# Mutating a Nanobody Against F-box Protein At1g48060

The target was the F-box protein At1g48060 from *Arabidopsis thaliana*.

Target sequence: MKPQEEEEKNENMARKRSKSSSSLSIPLDIATDIFLRLPAKSVVRFSCVAKHWSSITTAPYFTNSFETRPNLLFFFKEADRFFVVTVPKPNRRPNESVSHTSSQILDSYQTPYPKHSCFTIKTESVHGLICFQRGTKPIVWNPTMRKFKPLRKPDKSWESLTVFLGYDPLERTHKVVAMPCDKASDECRILTLGSADQESWRTVKTNYKHHPSRGNRKNNYGPCRCINGVLYYLAEIDRHRLIGKFAFLGHSNVKNSLPMWVLEGEKKGEWSTYNFLPLSHYDRRLEFHFKLIGITNDGELIYVPNTVFKTFEVIYIDPIRKTFSLVKYEGVADKGFRQRNGLGEDKPLRGIQYSPNHVETLLSL

Starting nanobody, numbered sequentially along its chain: DVQLVESGGGLVQPGGSLRLSCVASGFTFSSYSMGWVRQAPGKGLEWVSDISYSGDTGYADSVKGRFAISRDNAKNTLYLQMNRLKPEDTAVYYCAAEIEITWSDEYEFDYAGQGTQVTVSS

Backbone model:
């Protein structure tokens, strides 16, 4: 026995080590498939390990294929820091008309907040990006990659503007749209995000002189949405309010309903009205502490707290199935979160911004 | 018609105490988070304390341990007990419903009162 068998075992072990220790021993298509199944922060961490893996995760095929389930993003400012938290949307199939559940946060982080800057208005999250305004300067944010990208002012002569964010699924690019908001105009400025465009604003004529409507102070969402490459927003012509080409949630004088106008078909003037029960129908005690911020891609109404004291709760209402779901998210607003983040234990979290339907994207700004 | 009417302010020596009251009408008081903000002479608004609709409380660092907020939903009344008062507490105190802060650091409210003057001087 023995020297030959021992030598053969050692050679087999050396082969196994050689295969397992080399990143080039893993076929590219298998590595790609593995990475597509990981959380975004894991993909980013592995991309820092080797240039080979970074080339996989930055390739257009990978970034276009990588998309997580929609979740709820929220963020707030405290002192000179910017806090970002991501929570999962609950499963869409509760069989009960009323449920109270708990869930864990998905991720949280903080980053320095620029001095003298207040992001006054934000867009909805569109294909993983959010656009802010600092005065007349747009700033694009990728919460997943934790990057901000300031853009040039759309027009030096504009004193005020509203910014919209859209995504063109055919070009697979984001577009930033800016319109003056203090005077009606038939012009807007459009900027396509990406290195090939060099961040140039182009002028596009619209069919009408109009200006966008501002959002409600109590509801911090912008009155806009991008659906299949079409940007929908509220607008005003000659001080009359127009109901645009999107779902619009309003208040009604009828106590038992919350009206919503939904565009049916793409021919102009084809709208349907749906009436949904208000939050007070489900629980009157919650009506004034929670605000409606939007609708999930599955058609659920989302209500969030104005101020977060010691618990963070979000209400999801399916207005068709008439279900009510309250979710308590653990790992935020509690003592542990506050201590890790240098937040006061007795100071409520407020000024919170929310973005429903947020997906993670690896797009490099 | 919504009203928030503050009372209980006045002149007090340092180290003294005052109890502010705010009587609410025209809305369902028990469903609102309520609180106090103050404005010192020549300065902006400063948040002081909140109490949620469910009774959770919060305090600014400058008043924690000295001030106590409470509510009586049966009387539609919000209270602020202020102890060990300092000259720095001199301000007009406003009762407010659903205190929010914008991203431009401005305070917003669903409702606010006219304020009551608190003066702390020797």
């Amino acid at each position: 026995m023995k020297p030959q068998e021992e030598e053969e075992k050692n050679e087999n072990m050396a082969r196994k080590r050689s295969k397992s220790s080399s990143s080039l021993s893993i076929p590219l298509d298998i590595a790609t498939d593995i990475f597509l199944r990981l959380p975004a922060k894991s993909v980013v961490r592995f991309s820092c390990v080797a240039k080979h893996w970074s080339s996989i995760t930055t390739a257009p095929y990978f970034t276009n294929s990588f998309e997580t389930r929609p979740n709820l993003l929220f963020f707030f400012k405290e002192a000179d820091r910017f806090f970002v938290v991501t929570v999962p949307k609950p499963n869409r199939r509760p069989n009960e008309s009323v449920s109270h559940t708990s869930s864990q946060i998905l991720d949280s982080y903080q980053t320095p907040y620029p001095k003298h800057s207040c992001f006054t208005i934000k867009t909805e999250s569109v294909h993983g990006l959010i656009c802010f305004q600092r005065g007349t300067k747009p700033i694009v944010w990728n919460p997943t990659m934790r990057k901000f990208k300031p853009l040039r002012k759309p027009d030096k002569s504009w004193e005020s503007l509203t910014v919209f964010l859209g995504y063109d699924p055919l070009e697979r690019t984001h577009k930033v749209v800016a319109m003056p908001c203090d005077k009606a105009s038939d012009e807007c400025r459009i900027l396509t995000l990406g290195s090939a465009d060099q961040e140039s604003w182009r002028t596009v004529k619209t069919n009408y002189k109009h200006h966008p409507s501002r959002g409600n102070r109590k509801n911090n969402y912008g009155p806009c949405r991008c659906i299949n490459g079409v940007l929908y927003y509220l607008a005003e012509i000659d001080r009359h309010r127009l109901i645009g080409k999107f779902a619009f949630l309003g208040h009604s004088n009828v106590k038992n309903s919350l009206p919503m106008w939904v565009l049916e078909g793409e021919k102009k003037g084809e709208w349907s009205t749906y009436n949904f029960l208000p939050l007070s129908h489900y629980d009157r005690r919650l009506e004034f502490h929670f605000k409606l911020i939007g609708i999930t891609n599955d058609g659920e109404l989302i209500y969030v707290p104005n101020t977060v004291f010691k618990t963070f709760e979000v209400i999801y209402i399916d207005p068709i199935r008439k279900t009510f779901s309250l979710v308590k998210y653990e790992g935020v607003a509690d003592k542990g979160f506050r201590q890790r983040n240098g937040l006061g234990e007795d100071k409520p979290l407020r000024g919170i911004q929310y973005s429903p339907n947020h997906v993670e994207t690896l797009l490099s700004l | 018609d919504v009203q928030l009417v503050e009372s209980g302010g006045g002149l007090v020596q340092p180290g003294g105490s005052l109890r502010l009251s705010c009587v609410a009408s025209g809305f369902t008081f028990s469903s609102y988070s309520m609180g106090w903000v103050r404005q010192a002479p020549g300065k902006g608004l400063e948040w002081v304390s909140d109490i949620s609709y469910s009774g959770d409380t919060g305090y600014a660092d400058s008043v924690k341990g000295r001030f106590a907020i409470s509510r009586d939903n049966a009387k539609n009344t919000l209270y602020l007990q202020m102890n060990r008062l300092k000259p720095e507490d001199t301000a007009v105190y406003y009762c407010a419903a659903e205190i929010e802060i914008t991203w431009s650091d401005e305070y917003e409210f669903d409702y606010a009162g006219q304020g009551t003057q608190v003066t702390v001087s020797s």

All structures and binding effects described here were computed, and none was tested by experiment.

## 1. Mutant S52W/I99T/E100N

The starting nanobody had no reliable placement on the target, so its S52, I99 and E100 had no assignable partners. Introducing S52W/I99T/E100N left predicted binding as poor as before. The mutant also lacked a dependable pose, leaving no contacts to interpret, and the start remained the running best.

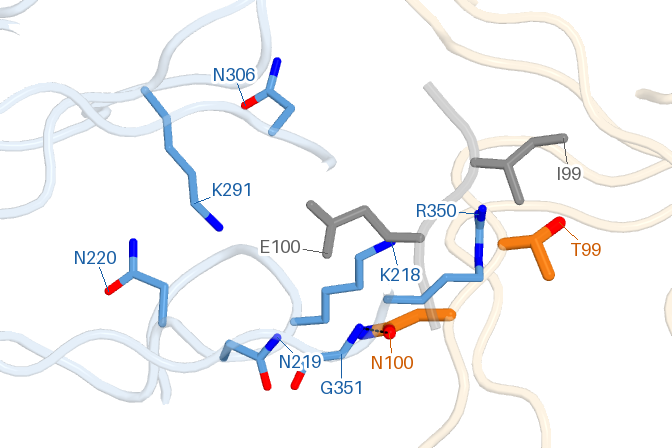
Binder mutations I99T and E100N near target N220, N306 and R350, with old side chains gray, new ones orange and target residues blue. Here and below, any dashes link polar atoms that lie close in one sampled model; the text follows the consensus of the predictions, so the two can differ.

## 2. Mutant Y53W/D105G/F109L

Binder Y53, D105 and F109 likewise had no defined contacts. The model said that Y53W/D105G/F109L left binding equally poor. The nanobody still found no convincing site, and the mutations were discarded.

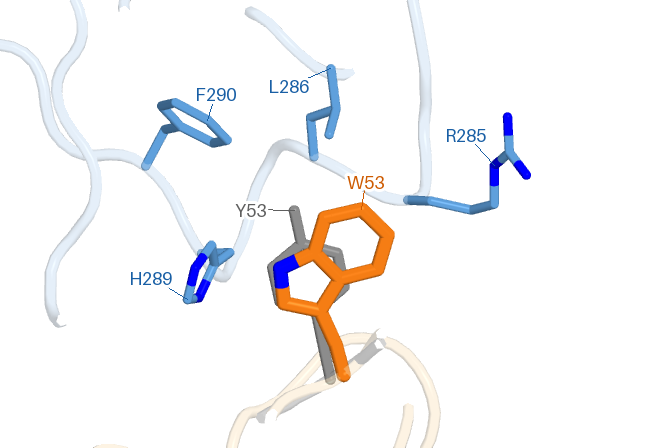
Binder mutation Y53W near target R285, L286, H289 and F290.

## 3. Mutant S30D/E98H

S30D/E98H added one acidic side chain to the unplaced nanobody and removed another. Predicted binding rose sharply, making this the running best. Binder D30 grazed target R285, while H98 lay lightly against target F288 and N306. Such faint contacts hardly explained the gain. Removing the charge at 98 may have helped, but neither mutation was tested alone.

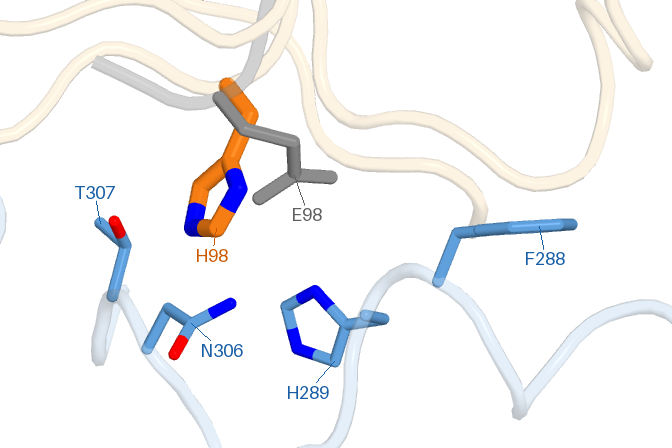
Binder mutation E98H near target F288, H289, N306 and T307.

## 4. Mutant H98Q/S104D/D105N

Binder H98 brushed target F288 and N306, S104 had no lasting partner, and D105 formed a salt bridge with target K77. Placed in the running best, H98Q/S104D/D105N shifted predicted binding slightly for the worse and was not kept.

Q98 hydrogen-bonded to the backbone of target F288, D104 paired with target R217, and binder E100 settled against target N306. However, N105 only skimmed target K77, and binder E108 lost its salt bridge to target R217. The lost charge pairs may have just outweighed the gains.

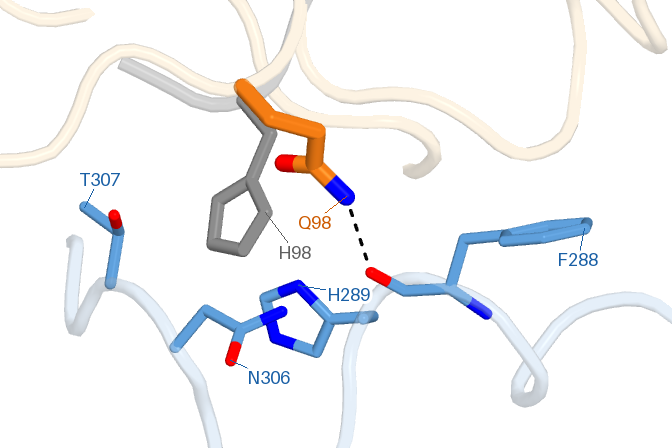
Binder mutation H98Q near target F288, H289, N306 and T307.

## 5. Mutant D30S/H98E/I101F

D30S/H98E/I101F reverted the lightly engaged D30 and H98 and enlarged I101, which rested on target R350. The model said that it greatly weakened the interface, and it was dropped. No credible pose remained, so the reversions could not be separated from the possible cost of a bulky phenylalanine.

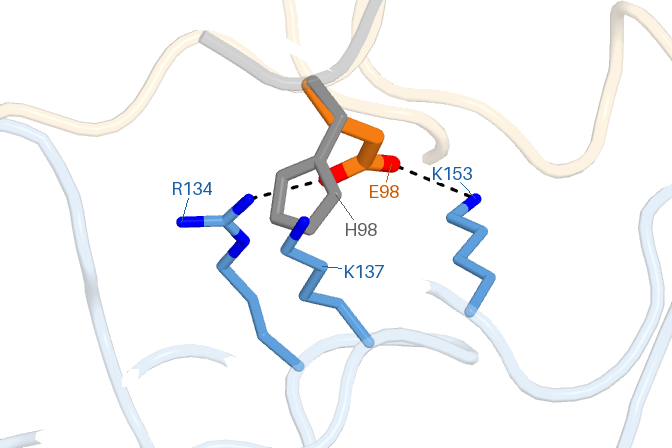
Binder mutation H98E near target R134, K137 and K153, with the old binder laid onto the new pose.

## 6. Mutant H98E/S104D/D105N

H98E/S104D/D105N again replaced the histidine beside target F288, the free serine and the aspartate paired with target K77. Predicted binding dropped, and the running best stood.

E98 hydrogen-bonded to target N306, D104 lay against target C118, and N105 hardly reached target K77. Only position 98 distinguished this mutant from mutant 4. Glutamine probably suited the site better because its amide can donate a hydrogen bond to a backbone carbonyl, which a charged glutamate cannot.

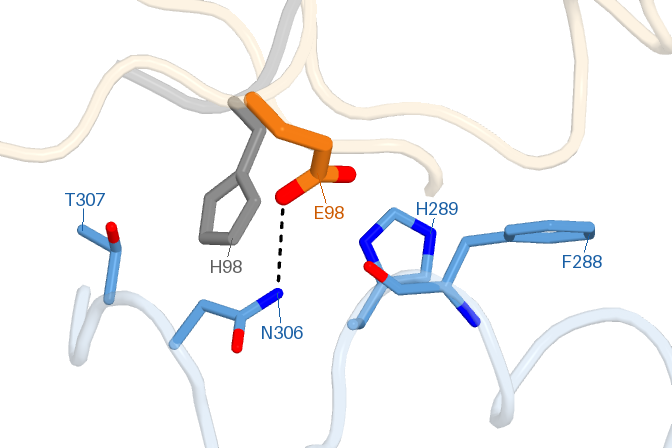
Binder mutation H98E near target F288, H289, N306 and T307.

## 7. Mutant H98Q/S104D/D105N/Y107W

This mutant combined the mutations of mutant 4 with Y107W, at a tyrosine with no stable target contact. Together they shifted predicted binding favorably, and all four entered the running best.

W107 packed against target R350, and binder E100 gained a hydrogen bond to target T307. Q98, D104 and N105 behaved as in mutant 4, and binder E108 again lost target R217. That comparison isolated Y107W as the mutation that turned a slight loss into a gain, probably because the broad indole ring offered the arginine more packing surface.

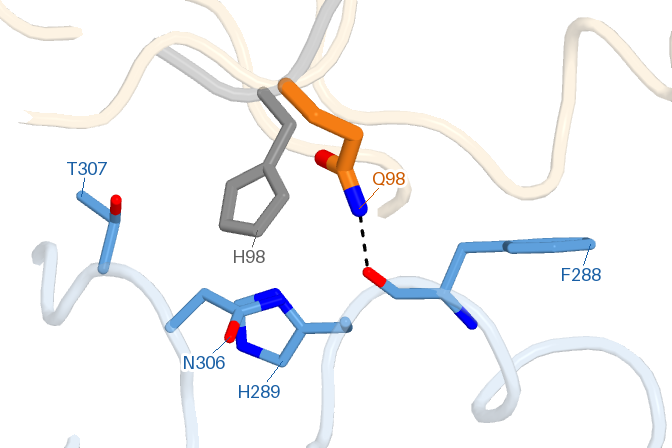
Binder mutation H98Q beside target F288, H289, N306 and T307.

## 8. Mutant D50E/D104E/N105G

Binder D50 touched target F309 and paired with target R350, D104 paired with target R217, and N105 grazed target K77. The model said that D50E/D104E/N105G left the interface about as strong, and it was not adopted.

Both glutamates preserved their salt bridges, suggesting room for longer acids, while G105 had no partner. Binder Y53 gained packing and a backbone hydrogen bond with target R285, perhaps offsetting the lost bond from binder E100 to target T307.

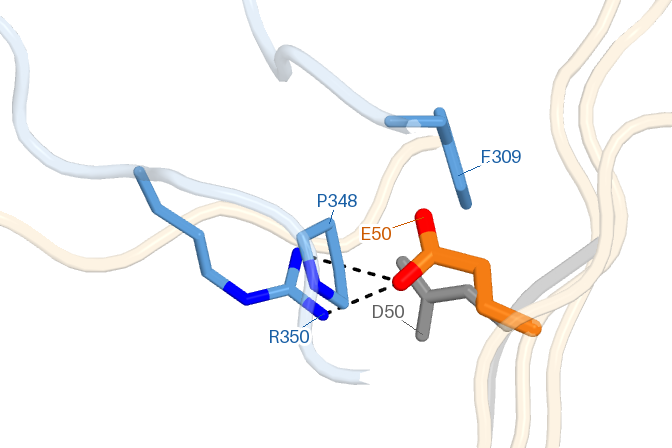
Binder mutation D50E near target F309, P348 and R350.

## 9. Mutant Q98E/I99F

Binder Q98 hydrogen-bonded to the backbone of target F288, and the backbone of I99 bonded to target R350. Given Q98E/I99F, predicted binding fell steeply, and the running best was retained. The mutant could no longer be placed reliably. Glutamate at 98 had allowed a pose in mutant 6, so the larger ring at 99 may have added to its cost.

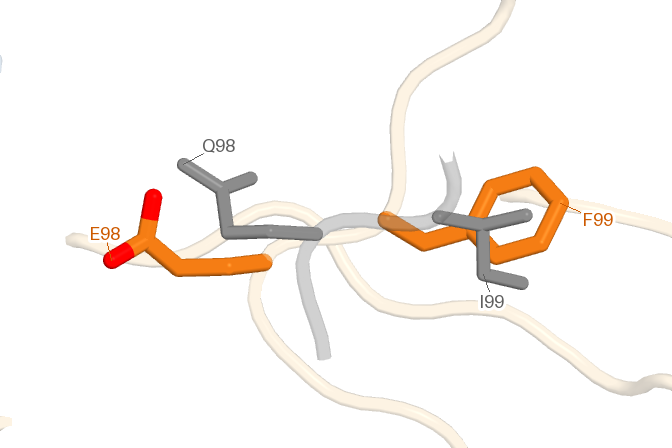
Binder mutations Q98E and I99F, with the old binder laid onto the new pose and no target residue close enough to draw.

## 10. Mutant T28I/Q98E

Binder T28 had no consistent partner, while Q98 held the backbone of target F288. Placed in the running best, T28I/Q98E shifted predicted binding unfavorably and was set aside.

I28 just reached target R284. E98 bonded to target N306 in place of F288, and binder E100 lost its bond to target T307. As in mutant 6, exchanging an amide for a carboxylate was the likely cause.

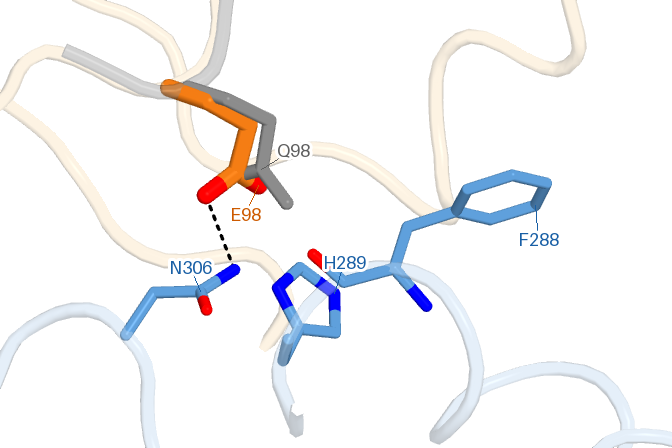
Binder mutation Q98E near target F288, H289 and N306.

## 11. Mutant D30S/S54R/D104E/N105G/E108T

Binder D30 and S54 were unengaged, D104 paired with target R217, N105 skimmed target K77, and E108 packed and paired with target K218. The model said that D30S/S54R/D104E/N105G/E108T slightly strengthened the interface, and it became the running best.

R54 formed a salt bridge with target E313 and a hydrogen bond with target T311. E104 only brushed target T120, and S30, G105 and T108 had no steady partners. Arginine's reach plausibly repaid the lost salt bridges, although no mutant isolated it.

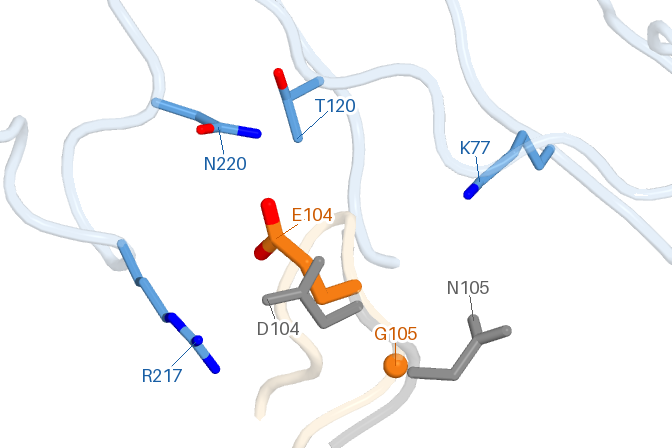
Binder mutations D104E and N105G near target K77, T120, R217 and N220.

## 12. Mutant T102W

Binder T102 made only glancing contact with target R217. Given T102W, predicted binding dropped sharply, and threonine was kept. This mutation alone left the nanobody without a dependable pose. Tryptophan probably did not fit, or it distorted the loop carrying the neighboring interface residues.

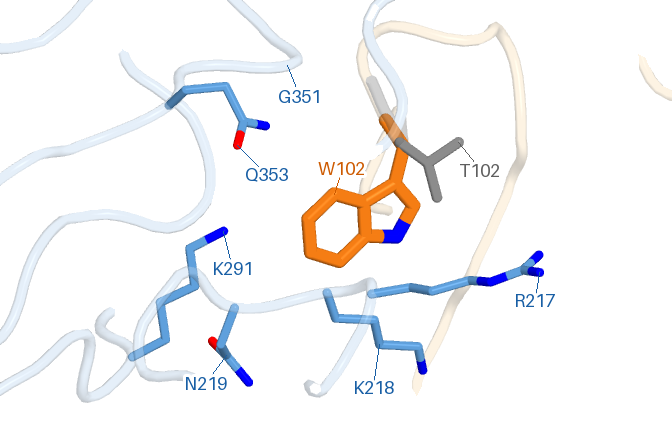
Binder mutation T102W near target R217, K218, K291 and Q353.

## 13. Mutant T28I/T108Q

Neither binder T28 nor T108 held a lasting contact. Placed in the running best, T28I/T108Q left predicted binding about where it was and was not carried forward.

I28 packed against target R284, and Q108 grazed target R217. Binder W103 moved its hydrogen bond from the backbone of target F119 to that of S117 while packing against F119, and binder E104 leaned on target T120. The added packing brought no clear benefit. Tolerance of I28 here also pointed to Q98E as the liability in mutant 10.

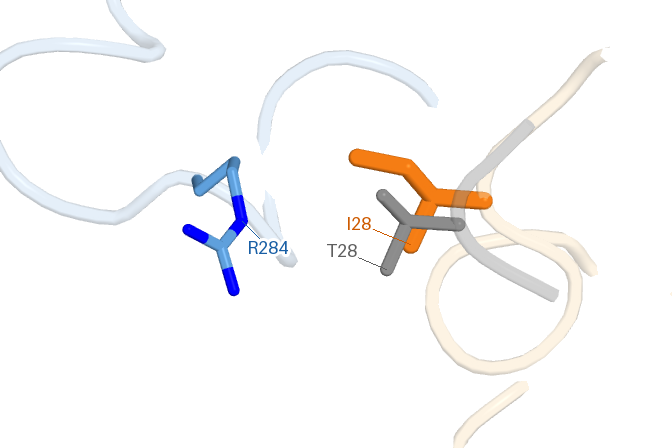
Binder mutation T28I near target R284.

## 14. Mutant S31T

Binder S31 rested against target R285. The model said that S31T left the strength of the interface essentially intact, and serine stayed. T31 packed against target F288 instead, and the backbone of binder I99 lost its bond to target T307. The site apparently accepted either small hydroxyl side chain.

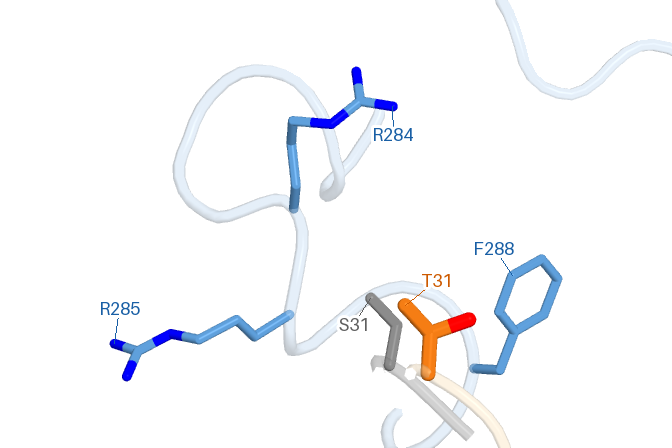
Binder mutation S31T near target R284, R285 and F288.

## 15. Mutant T57K

Binder T57 lightly touched target F309. Given T57K, predicted binding probably dropped, and the mutation was not kept. K57 brushed target F309 and D346 without forming a salt bridge. Binder D56 lost its packing against target K310, and binder I99 its backbone bond to target T307, so the lysine may have unsettled the interface for little return.

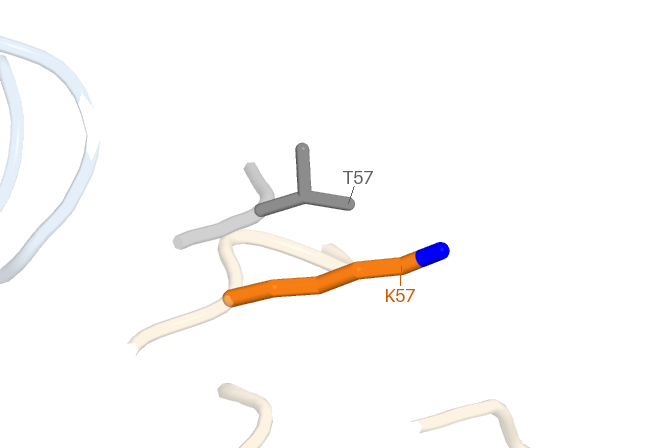
Binder mutation T57K, with no target residue close enough to draw.

## The Best Design and What the Predictions Favored

Mutant 11 was the best overall, differing from the start by S54R/E98Q/S104E/D105G/Y107W/E108T. Its predicted binding was far better than the start's, with moderate confidence in the modeled interface.

Final sequence: DVQLVESGGGLVQPGGSLRLSCVASGFTFSSYSMGWVRQAPGKGLEWVSDISYRGDTGYADSVKGRFAISRDNAKNTLYLQMNRLKPEDTAVYYCAAQIEITWEGEWTFDYAGQGTQVTVSS

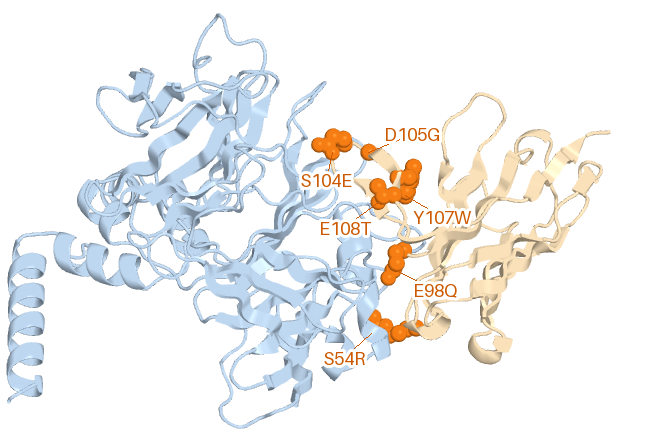
The final complex, with the target pale blue, the binder pale orange and side chains differing from the start as orange spheres.

The predictions favored a binder that surrounded target R350 with an acid at 50 and the nonpolar surfaces of W47, I101 and W107, the last having the clearest support. Binder W103 occupied a largely hydrophobic patch around target F75, F76, F82 and I121, while binder Y32 and Y53 covered target F288, L286 and H289.

Among polar groups, they favored a neutral amide at 98 facing the backbone of target F288, beside hydrogen bonds from binder I99 and E100 to target T307. Complementary charges completed the interface, with binder R54, K64 and E106 meeting target E313, D346 and R217, respectively.

The predictions argued against glutamate at binder position 98 and tryptophan at 102, and less firmly against lysine at 57. Phenylalanine at 99 or 101 remained suspect, although each was tried only alongside glutamate at 98.